Scientist: Which surface does this nanobody cover on its target, a bacterial chalcone isomerase domain-containing protein? These are the sequences, numbered straight along each chain.
Target: MKILLKDCICASFLFSIVSSFAAEFEDPLQDLRLVGEAQLRVFFWRIYDSSIYTTSGSYEGVEPGLALKIEYRRAIDGDEFISRTGEEWEKLGLLSDESSEWLAKLEEFLPSVIRGDVIILKVGDNLESIFHYNFERIGEIKTPQFTRDFLSIWLSEKSSYPKLQQQLIGR
Starting binder: QVQLVESGGGLVQPGGSLRLSCAASRSISPLEAVGWYRQAPGKERESVASHLSGSPPVYADSVKGRFTISRDNAKNTVYLQMNSLKPEDTAVYYCTTPSIFLGSYSWGQGTQVTVSS

Modelled complex:
């Protein structure tokens, strides 16, 4: 009698825990199709592998369901993410009064990365940017213009790395 | 944006030495790669020497043992020491500090190195 009750309680508790964890680790790339992929190299070093996913498997511009995945091959300090984001926006002529607010928001949740770490930006239904670090959701920025400006770093035809941009969009 | 100015090129006899300098307008981050490219007439730019903090310097096979990259962080300056120069080292030499975030490269005017007797 005592053993059967303990076993029933433990099974119920474990089922609840498993269900909760499964919901938290939903794959942001689930049901998406690969559009293209590119490797960033600087001099003799591989820096990261990048890829674009969409629901259709083609790139039609920034749209709900688009995902950018970056798998790092080297450590990068989080402050460098912020500094380089601002520099790339400046090169693209995208700096605005809102840019500093967006950089501050990124700084709140974007981590430093080590080799093998994965960052994913998933575009939500309202064009929000939803960030995952190693398949855990870490933050979001709801402003659609942020999503367009941030993804322009990789996907604009005026990108600082035009070969990488072409490969990412499947060309 | 960082501005980079190359200097120290010139005409030198085979077997001679030159030291190239690259002055940066700001501090170079430890996470910025630094290095030298060169372009000979009618050829594509090629990487010559590079360094990323936390890694050993890397050189093209054609210059290993003859060229040495270094930097002086206090002066925001990158150097390329070129020894035992050969006529095939004749090129315009470019310094660059591409971000490892996106690998963007900017090219200045460079500095001409001519190895001829």
């Amino acid at each position: 009698m005592k053993i059967l009750l303990k076993d029933c309680i433990c099974a119920s508790f474990l089922f609840s825990i498993v269900s909760s964890f499964a919901a938290e680790f939903e794959d942001p790339l689930q049901d998406l199709r690969l559009v293209g992929e590119a490797q960033l190299r600087v001099f003799f070093w591989r820096i990261y592998d990048s890829s674009i996913y969409t629901t259709s498997g083609s790139y039609e511009g920034v749209e709900p369901g688009l995902a950018l995945k970056i798998e790092y091959r080297r450590a990068i300090d989080g402050d460098e993410f912020i500094s380089r984001t601002g520099e790339e926006w400046e090169k693209l002529g995208l700096l605005s009064d809102e840019s500093s607010e967006w950089l501050a928001k990124l700084e709140e949740f974007l981590p430093s990365v080590i080799r093998g770490d994965v960052i994913i930006l998933k575009v939500g239904d309202n064009l929000e940017s939803i960030f995952h670090y190693n398949f855990e959701r870490i933050g979001e920025i709801k402003t659609p213009q942020f999503t367009r400006d941030f993804l322009s770093i990789w996907l604009s035809e005026k990108s600082s790395y035009p070969k990488l941009q072409q490969q990412l969009i499947g060309r | 944006q960082v501005q980079l100015v190359e200097s120290g090129g010139g005409l030198v006899q085979p077997g001679g030495s030159l030291r190239l300098s690259c002055a940066a307008s700001r501090s170079i981050s430890p996470l910025e790669a630094v290095g030298w490219y060169r372009q000979a007439p009618g050829k594509e730019r090629e990487s010559v020497a590079s360094h990323l903090s936390g890694s050993p310097p890397v050189y093209a096979d054609s210059v290993k043992g003859r060229f040495t990259i270094s930097r002086d962080n206090a002066k925001n300056t990158v150097y390329l020491q070129m020894n035992s120069l050969k006529p095939e080292d004749t090129a315009v030499y470019y310094c660059t500090t591409p971000s490892i975030f996106l690998g963007s490269y900017s090219w200045g005017q460079g500095t001409q190195v001519t190895v001829s007797s």

Colleague: It covers a helix lined with charge, including the target's Glu80, Arg84, Glu87, Glu88 and Lys91, and a neighbouring patch of strands and loops rich in aromatics, such as the target's Phe43, Phe44, Trp45 and Tyr48. Nothing here is measured: a structure prediction model supplies the poses, and its scoring of the interface is the basis for every call on binding.

Scientist: Take the binder's third loop, CDR3, first. Would you expect isoleucine in place of Phe101 to loosen the hold on the target? What does Phe101 touch?

Colleague: The model gives no pose it trusts for the starting binder, so the contacts of Phe101 are unknown. As for the edit, no, the hold is predicted to tighten, by a plain margin, and Ile101 enters the current lead. Its backbone hydrogen-bonds to the target's Tyr48, and its side chain sits against the target's Phe81, Arg84, Glu88 and Trp154. A compact greasy side chain probably suits this mostly nonpolar spot, though without an earlier pose the comparison is limited.

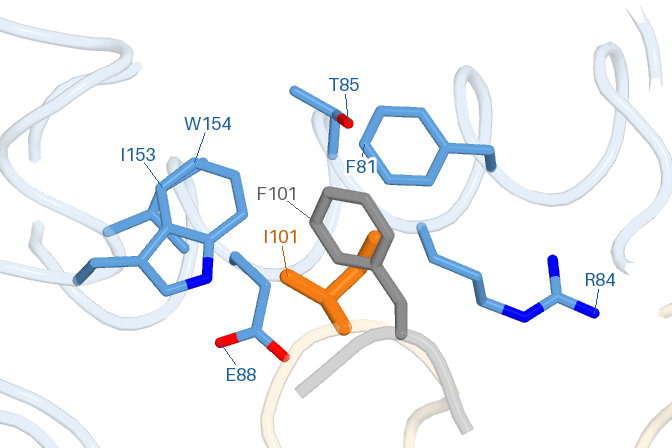
Isoleucine in place of Phe101, with the old side chain gray, the new one orange and target residues blue, including Phe81, Arg84, Glu88 and Trp154. Only one of the repeated predictions is pictured each time, with dashes for its possible hydrogen bonds; the text follows the consensus of the predictions, so the two can differ.

Scientist: Further along CDR3, Ser104 hydrogen-bonds to the target's Lys91. How would you classify glycine in its place: affinity-enhancing, affinity-reducing or neutral?

Colleague: Affinity-reducing, by prediction, and plainly so; the lead keeps Ser104. Gly104 only grazes Lys91 and the target's Ser160. Glycine has no side chain to offer a hydrogen bond, which likely contributes. The binder's Gln1 also loses its contacts with the target's Glu90 and Lys91.

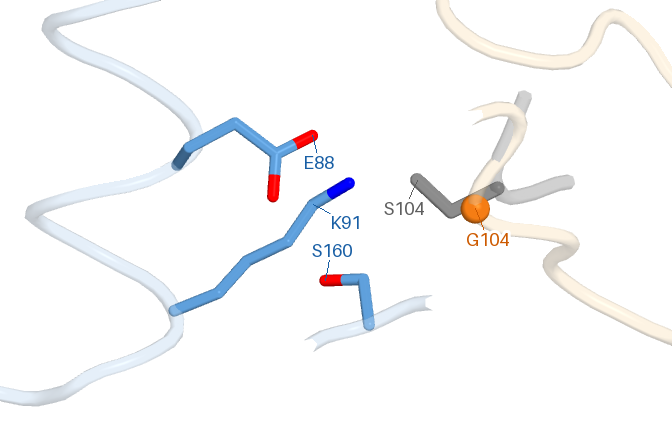
Glycine in place of Ser104, near the target's Glu88, Lys91 and Ser160.

Scientist: Gly35, in CDR1, makes only slight contact with the target's Phe43. Does leucine in place of Gly35 reduce how well the binder holds on?

Colleague: Yes, the modelled hold is greatly reduced, so glycine stays. The mutant has no pose reliable enough to read contacts from. Leucine may simply be too bulky for a position where glycine takes almost no room.

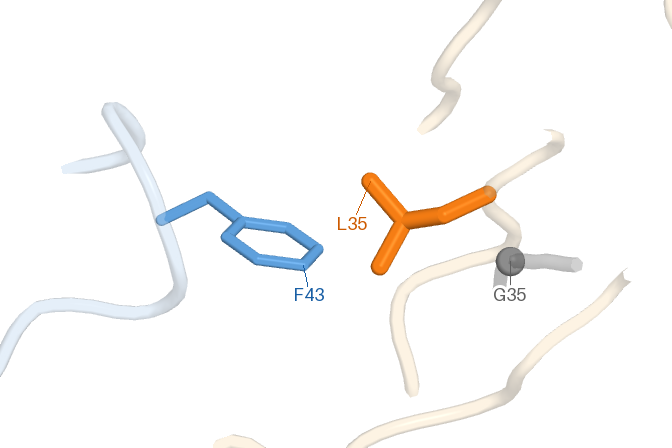
Leucine in place of Gly35, near the target's Phe43.

Scientist: Ile100, in CDR3, lies against the target's Ile76, Glu80 and Arg84. Would tyrosine in place of Ile100 hurt the binder's grip?

Colleague: Yes, it is expected to weaken binding by a large margin, and Ile100 remains in the lead. Again the model offers no trustworthy pose, so there are no new contacts to compare. The larger aromatic ring may not fit where isoleucine does.

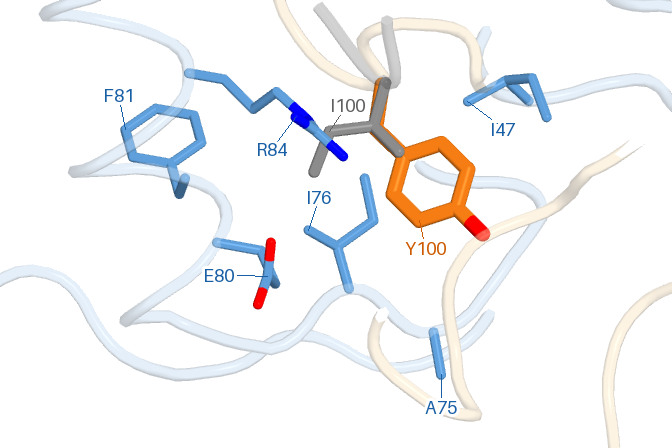
Tyrosine in place of Ile100, near the target's Ile76, Glu80, Phe81 and Arg84.

Scientist: Arg26, in CDR1, forms a salt bridge with the target's Glu87, and also lies close to the target's Arg84, a like charge. Is alanine in place of Arg26 expected to increase affinity?

Colleague: No; a large decrease is predicted, and Arg26 is kept. The mutant's pose is too uncertain to interpret, but alanine carries no charge and cannot form that salt bridge. Its loss seems to matter more than any relief from the nearby Arg84.

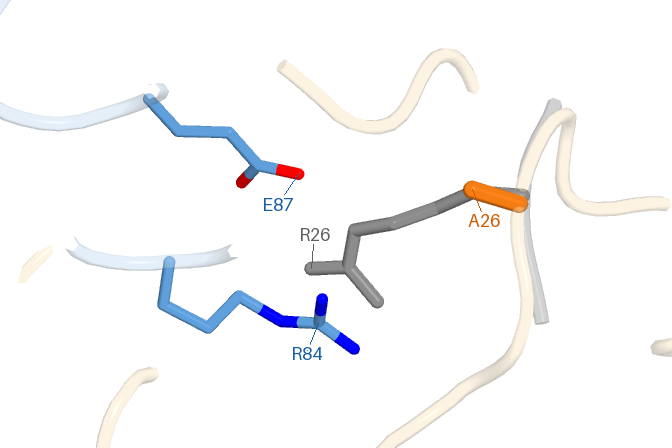
Alanine in place of Arg26, laid onto the earlier design's pose, near the target's Arg84 and Glu87.

Scientist: Back to Gly35 and its slight contact with the target's Phe43. Would valine in its place loosen the hold?

Colleague: Yes, the model expects it to loosen greatly, so the current lead is unchanged. There is no dependable pose here either. Valine is smaller than leucine, yet it still adds bulk that glycine lacks, which is the likeliest problem.

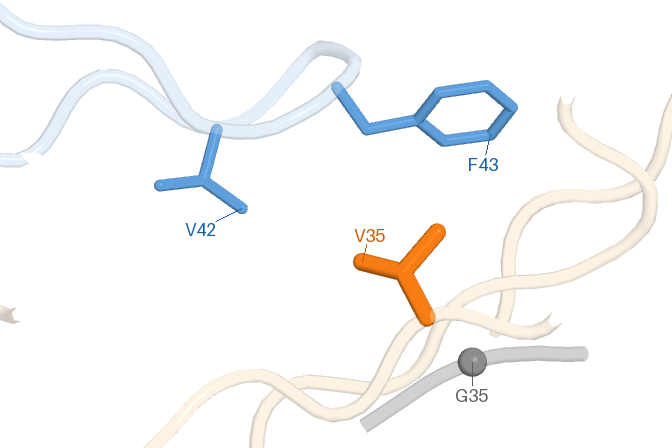
Valine in place of Gly35, near the target's Val42 and Phe43.

Scientist: Pro30, in CDR1, has no steady contact with the target. Classify arginine in place of Pro30: enhancing, reducing or neutral?

Colleague: Predicted affinity-enhancing, by a plain margin, so Arg30 joins the lead. It makes light contact with the target's Asp79 and Glu80, where a positive charge plausibly suits the acidic surroundings. Elsewhere, the binder's Thr97 gains hydrogen bonds to the target's Arg84, while Gln1 loses its contacts with Glu90 and Lys91.

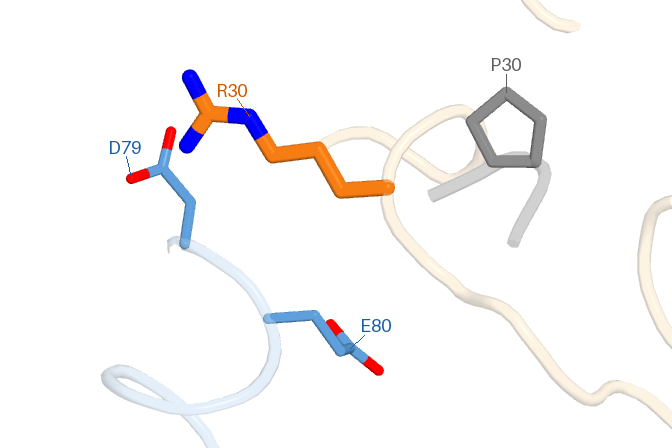
Arginine in place of Pro30, with the old binder laid onto the new pose, near the target's Asp79 and Glu80.

Scientist: Leu102, in CDR3, rests on the target's Ile153, Trp154, Ser160, Tyr161 and Leu164. Does threonine in its place reduce the binder's hold?

Colleague: No, the hold is predicted to become much firmer, and Thr102 is carried forward. It gives up those contacts and instead touches and hydrogen-bonds to the target's Glu88. Threonine's hydroxyl can pair with that acid where leucine cannot, a probable part of the gain. Gln1 also regains its contacts with Glu90 and Lys91.

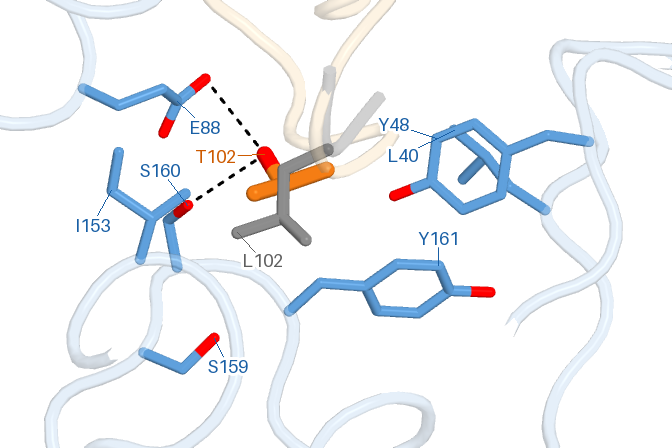
Threonine in place of Leu102, near the target's Tyr48, Glu88, Ile153, Ser160 and Tyr161.

Scientist: In this lead, Ile100 sits against the target's Ile76 and Arg84. Would phenylalanine in place of Ile100 hurt the grip?

Colleague: Yes, binding is predicted to weaken greatly, and isoleucine stays. Phe100 still reaches Ile76, but it trades Arg84 for the target's Val42 and Ile47. The binder's Arg30 even gains salt bridges with the target's Asp77 and Asp79, so the contact list doesn't explain so large a loss. As with tyrosine, the bigger ring may be a poor fit.

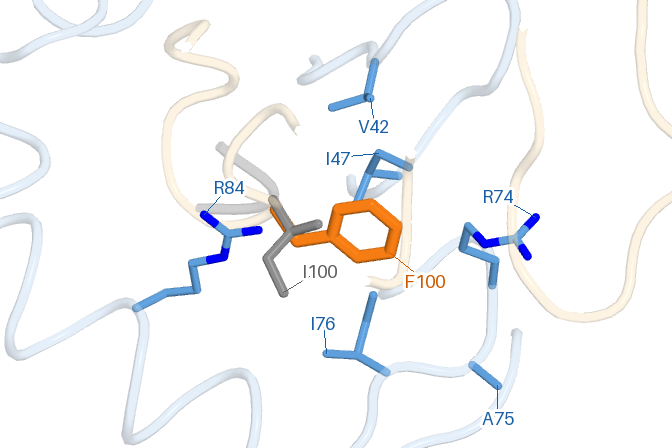
Phenylalanine in place of Ile100, near the target's Val42, Ile47, Ile76 and Arg84.

Scientist: Ser99, its neighbour in CDR3, hydrogen-bonds to the target's Glu88. Is asparagine in place of Ser99 expected to increase affinity?

Colleague: No; a plain decrease is predicted, and Ser99 stays. Asn99 keeps the bond to Glu88 and adds one to the backbone of the target's Arg84, so its own contacts don't account for the result. The larger side chain may disturb the surroundings: Gln1 loses touch with Lys91, and the binder's Ser29 loses a hydrogen bond to Glu80.

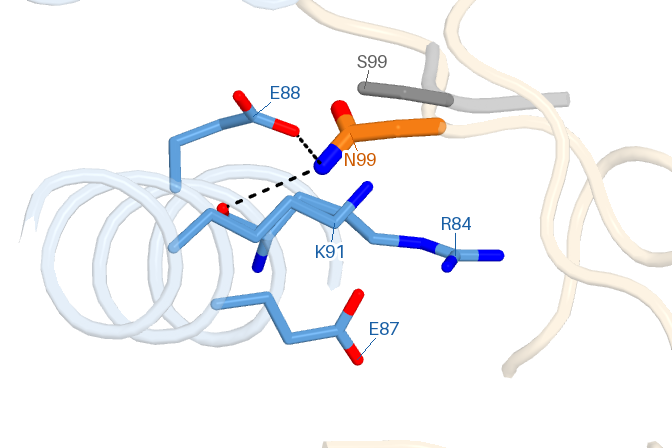
Asparagine in place of Ser99, near the target's Arg84, Glu87, Glu88 and Lys91.

Scientist: The next mutant has two edits: serine in place of Leu31, in CDR1, and isoleucine in place of Leu52, in CDR2. Leu31 touches the target's Ile76 and Asp77; Leu52 touches the target's Trp45 and Arg74. Would you expect the pair to loosen the hold?

Colleague: No, the pair is predicted to tighten it plainly, and both edits enter the lead. Ser31 now hydrogen-bonds to the target's Glu80, while Ile52 keeps the same two neighbours as Leu52. A polar residue beside an acid makes sense, but the edits come together, so the gain can't be assigned to either.

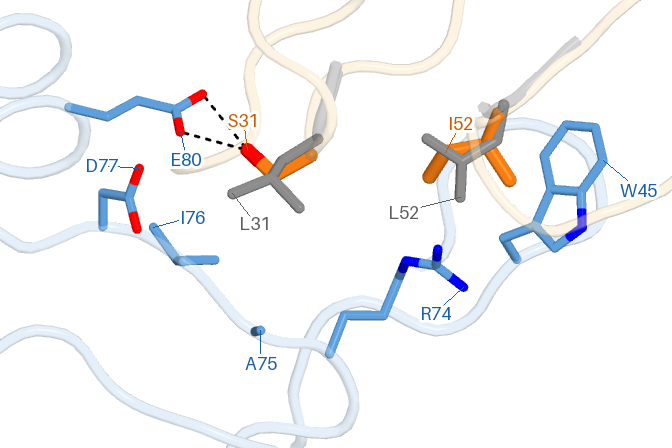
Serine in place of Leu31 and isoleucine in place of Leu52, near the target's Trp45, Arg74, Ile76, Asp77 and Glu80.

Scientist: Another CDR3 pair: tyrosine in place of Ser104, which hydrogen-bonds to the target's Lys91 and Ser160, and leucine in place of Tyr105, which lies on the target's Phe43. How do you classify it?

Colleague: Neutral, by prediction, so the lead keeps Ser104 and Tyr105. Tyr104 still hydrogen-bonds to Lys91 and touches Ser160, whereas Leu105 has no steady contact with the target. Tyrosine's retained hydroxyl may help offset what is lost, but the separate effects are unknown.

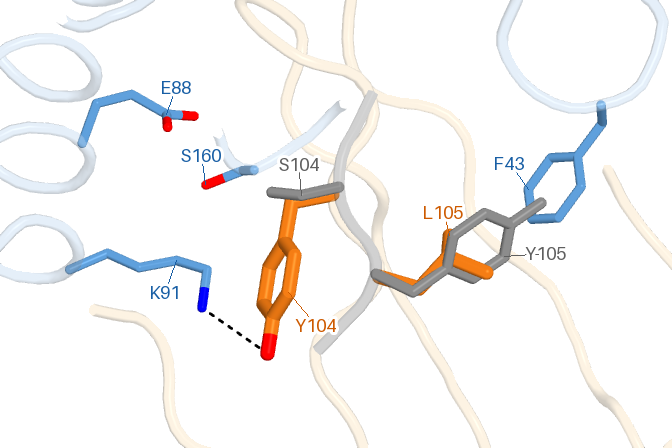
Tyrosine in place of Ser104 and leucine in place of Tyr105, near the target's Phe43, Glu88, Lys91 and Ser160.

Scientist: Pro98, also in CDR3, sits against the target's Val42 and Phe43. Does arginine in its place reduce the hold?

Colleague: No, the hold is predicted to be about the same, and proline stays. Arg98 covers the same two residues, perhaps through the nonpolar part of its long side chain. Small losses elsewhere, such as Thr96 leaving Phe43, don't shift the overall call.

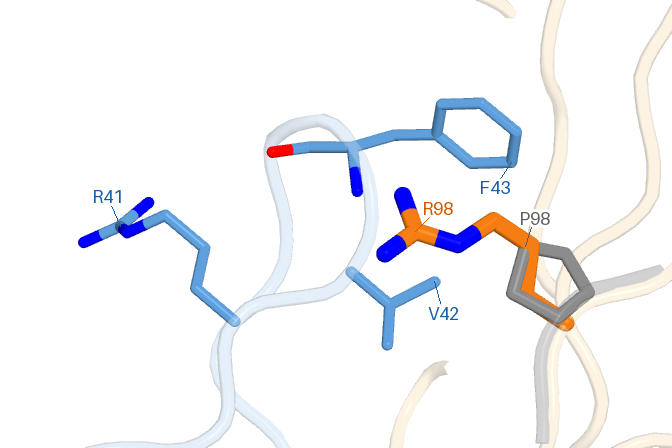
Arginine in place of Pro98, near the target's Arg41, Val42 and Phe43.

Scientist: Pro56, in CDR2, just reaches the target's Trp45. Would leucine in place of Pro56 hurt the grip?

Colleague: No, binding is expected to hold steady, and the lead keeps Pro56. Leu56 makes the same marginal contact with Trp45. One nonpolar residue replaces another at the edge of the interface, so little probably changes.

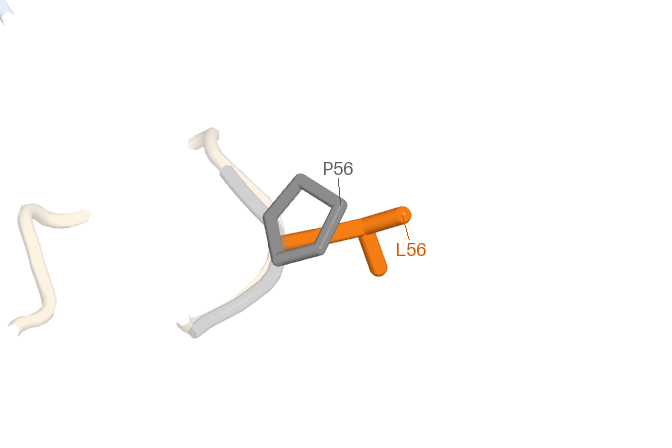
Leucine in place of Pro56, with no target residue close enough to be drawn.

Scientist: One more pair: phenylalanine in place of Gly35, which grazes the target's Phe43, and valine in place of Ser50, in CDR2, which touches the target's Phe43 and Trp45. Is an increase in affinity expected?

Colleague: No; a large decrease is predicted, and neither edit is kept. Phe35 presses on the target's Val42 and Trp45, and Val50 shifts to the target's Phe44. Gln1 loses its contacts with Glu90 and Lys91 too. Bulk at position 35 is a likely contributor, given leucine and valine there, but the share due to Val50 is unknown.

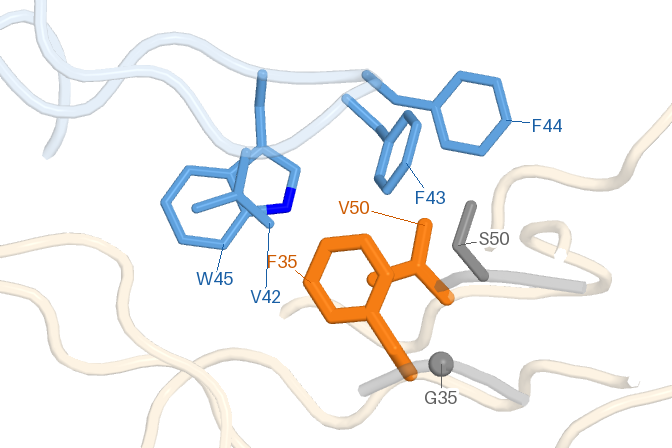
Phenylalanine in place of Gly35 and valine in place of Ser50, near the target's Val42, Phe43, Phe44 and Trp45.

Scientist: So which design is the overall best?

Colleague: The one with Arg30, Ser31, Ile52, Ile101 and Thr102, predicted to bind far better than the starting binder.
Best design: QVQLVESGGGLVQPGGSLRLSCAASRSISRSEAVGWYRQAPGKERESVASHISGSPPVYADSVKGRFTISRDNAKNTVYLQMNSLKPEDTAVYYCTTPSIITGSYSWGQGTQVTVSS

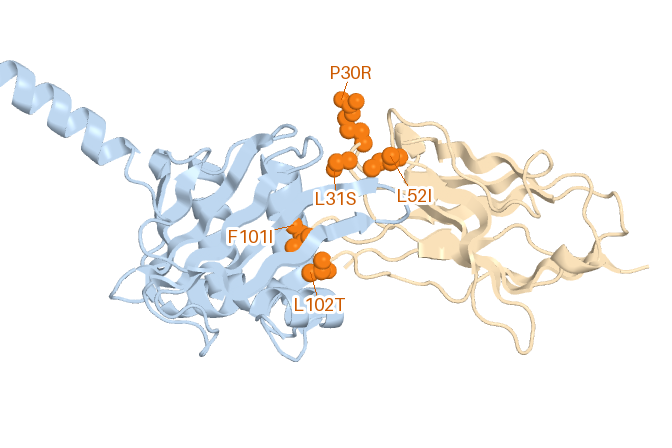
The whole final complex, with the target pale blue, the binder pale orange and the side chains that differ from the start as orange spheres.

Scientist: What does this target want from a binder, then?

Colleague: Along the charged helix, the predictions favor matching polarity and charge: Arg26 for Glu87, Arg30 near Asp79 and Glu80, Ser99 and Thr102 for Glu88, and a hydroxyl at position 104 for Lys91. Ser31 bonding to Glu80 fits that pattern, but its benefit isn't separated from that of Ile52. Between these polar contacts, they favor isoleucine at 100 and 101. On the aromatic patch, Pro98 and Pro56 tolerate the one change tried at each, while Ser50 and Tyr105 are tested only alongside other edits. What to avoid is any side chain tried at Gly35, a large aromatic ring at position 100, and loss of the charge at Arg26 or the hydroxyl at Ser104. Extra contacts alone aren't a safe guide: Asn99 and Phe100 both gain some, yet both are predicted to bind less well.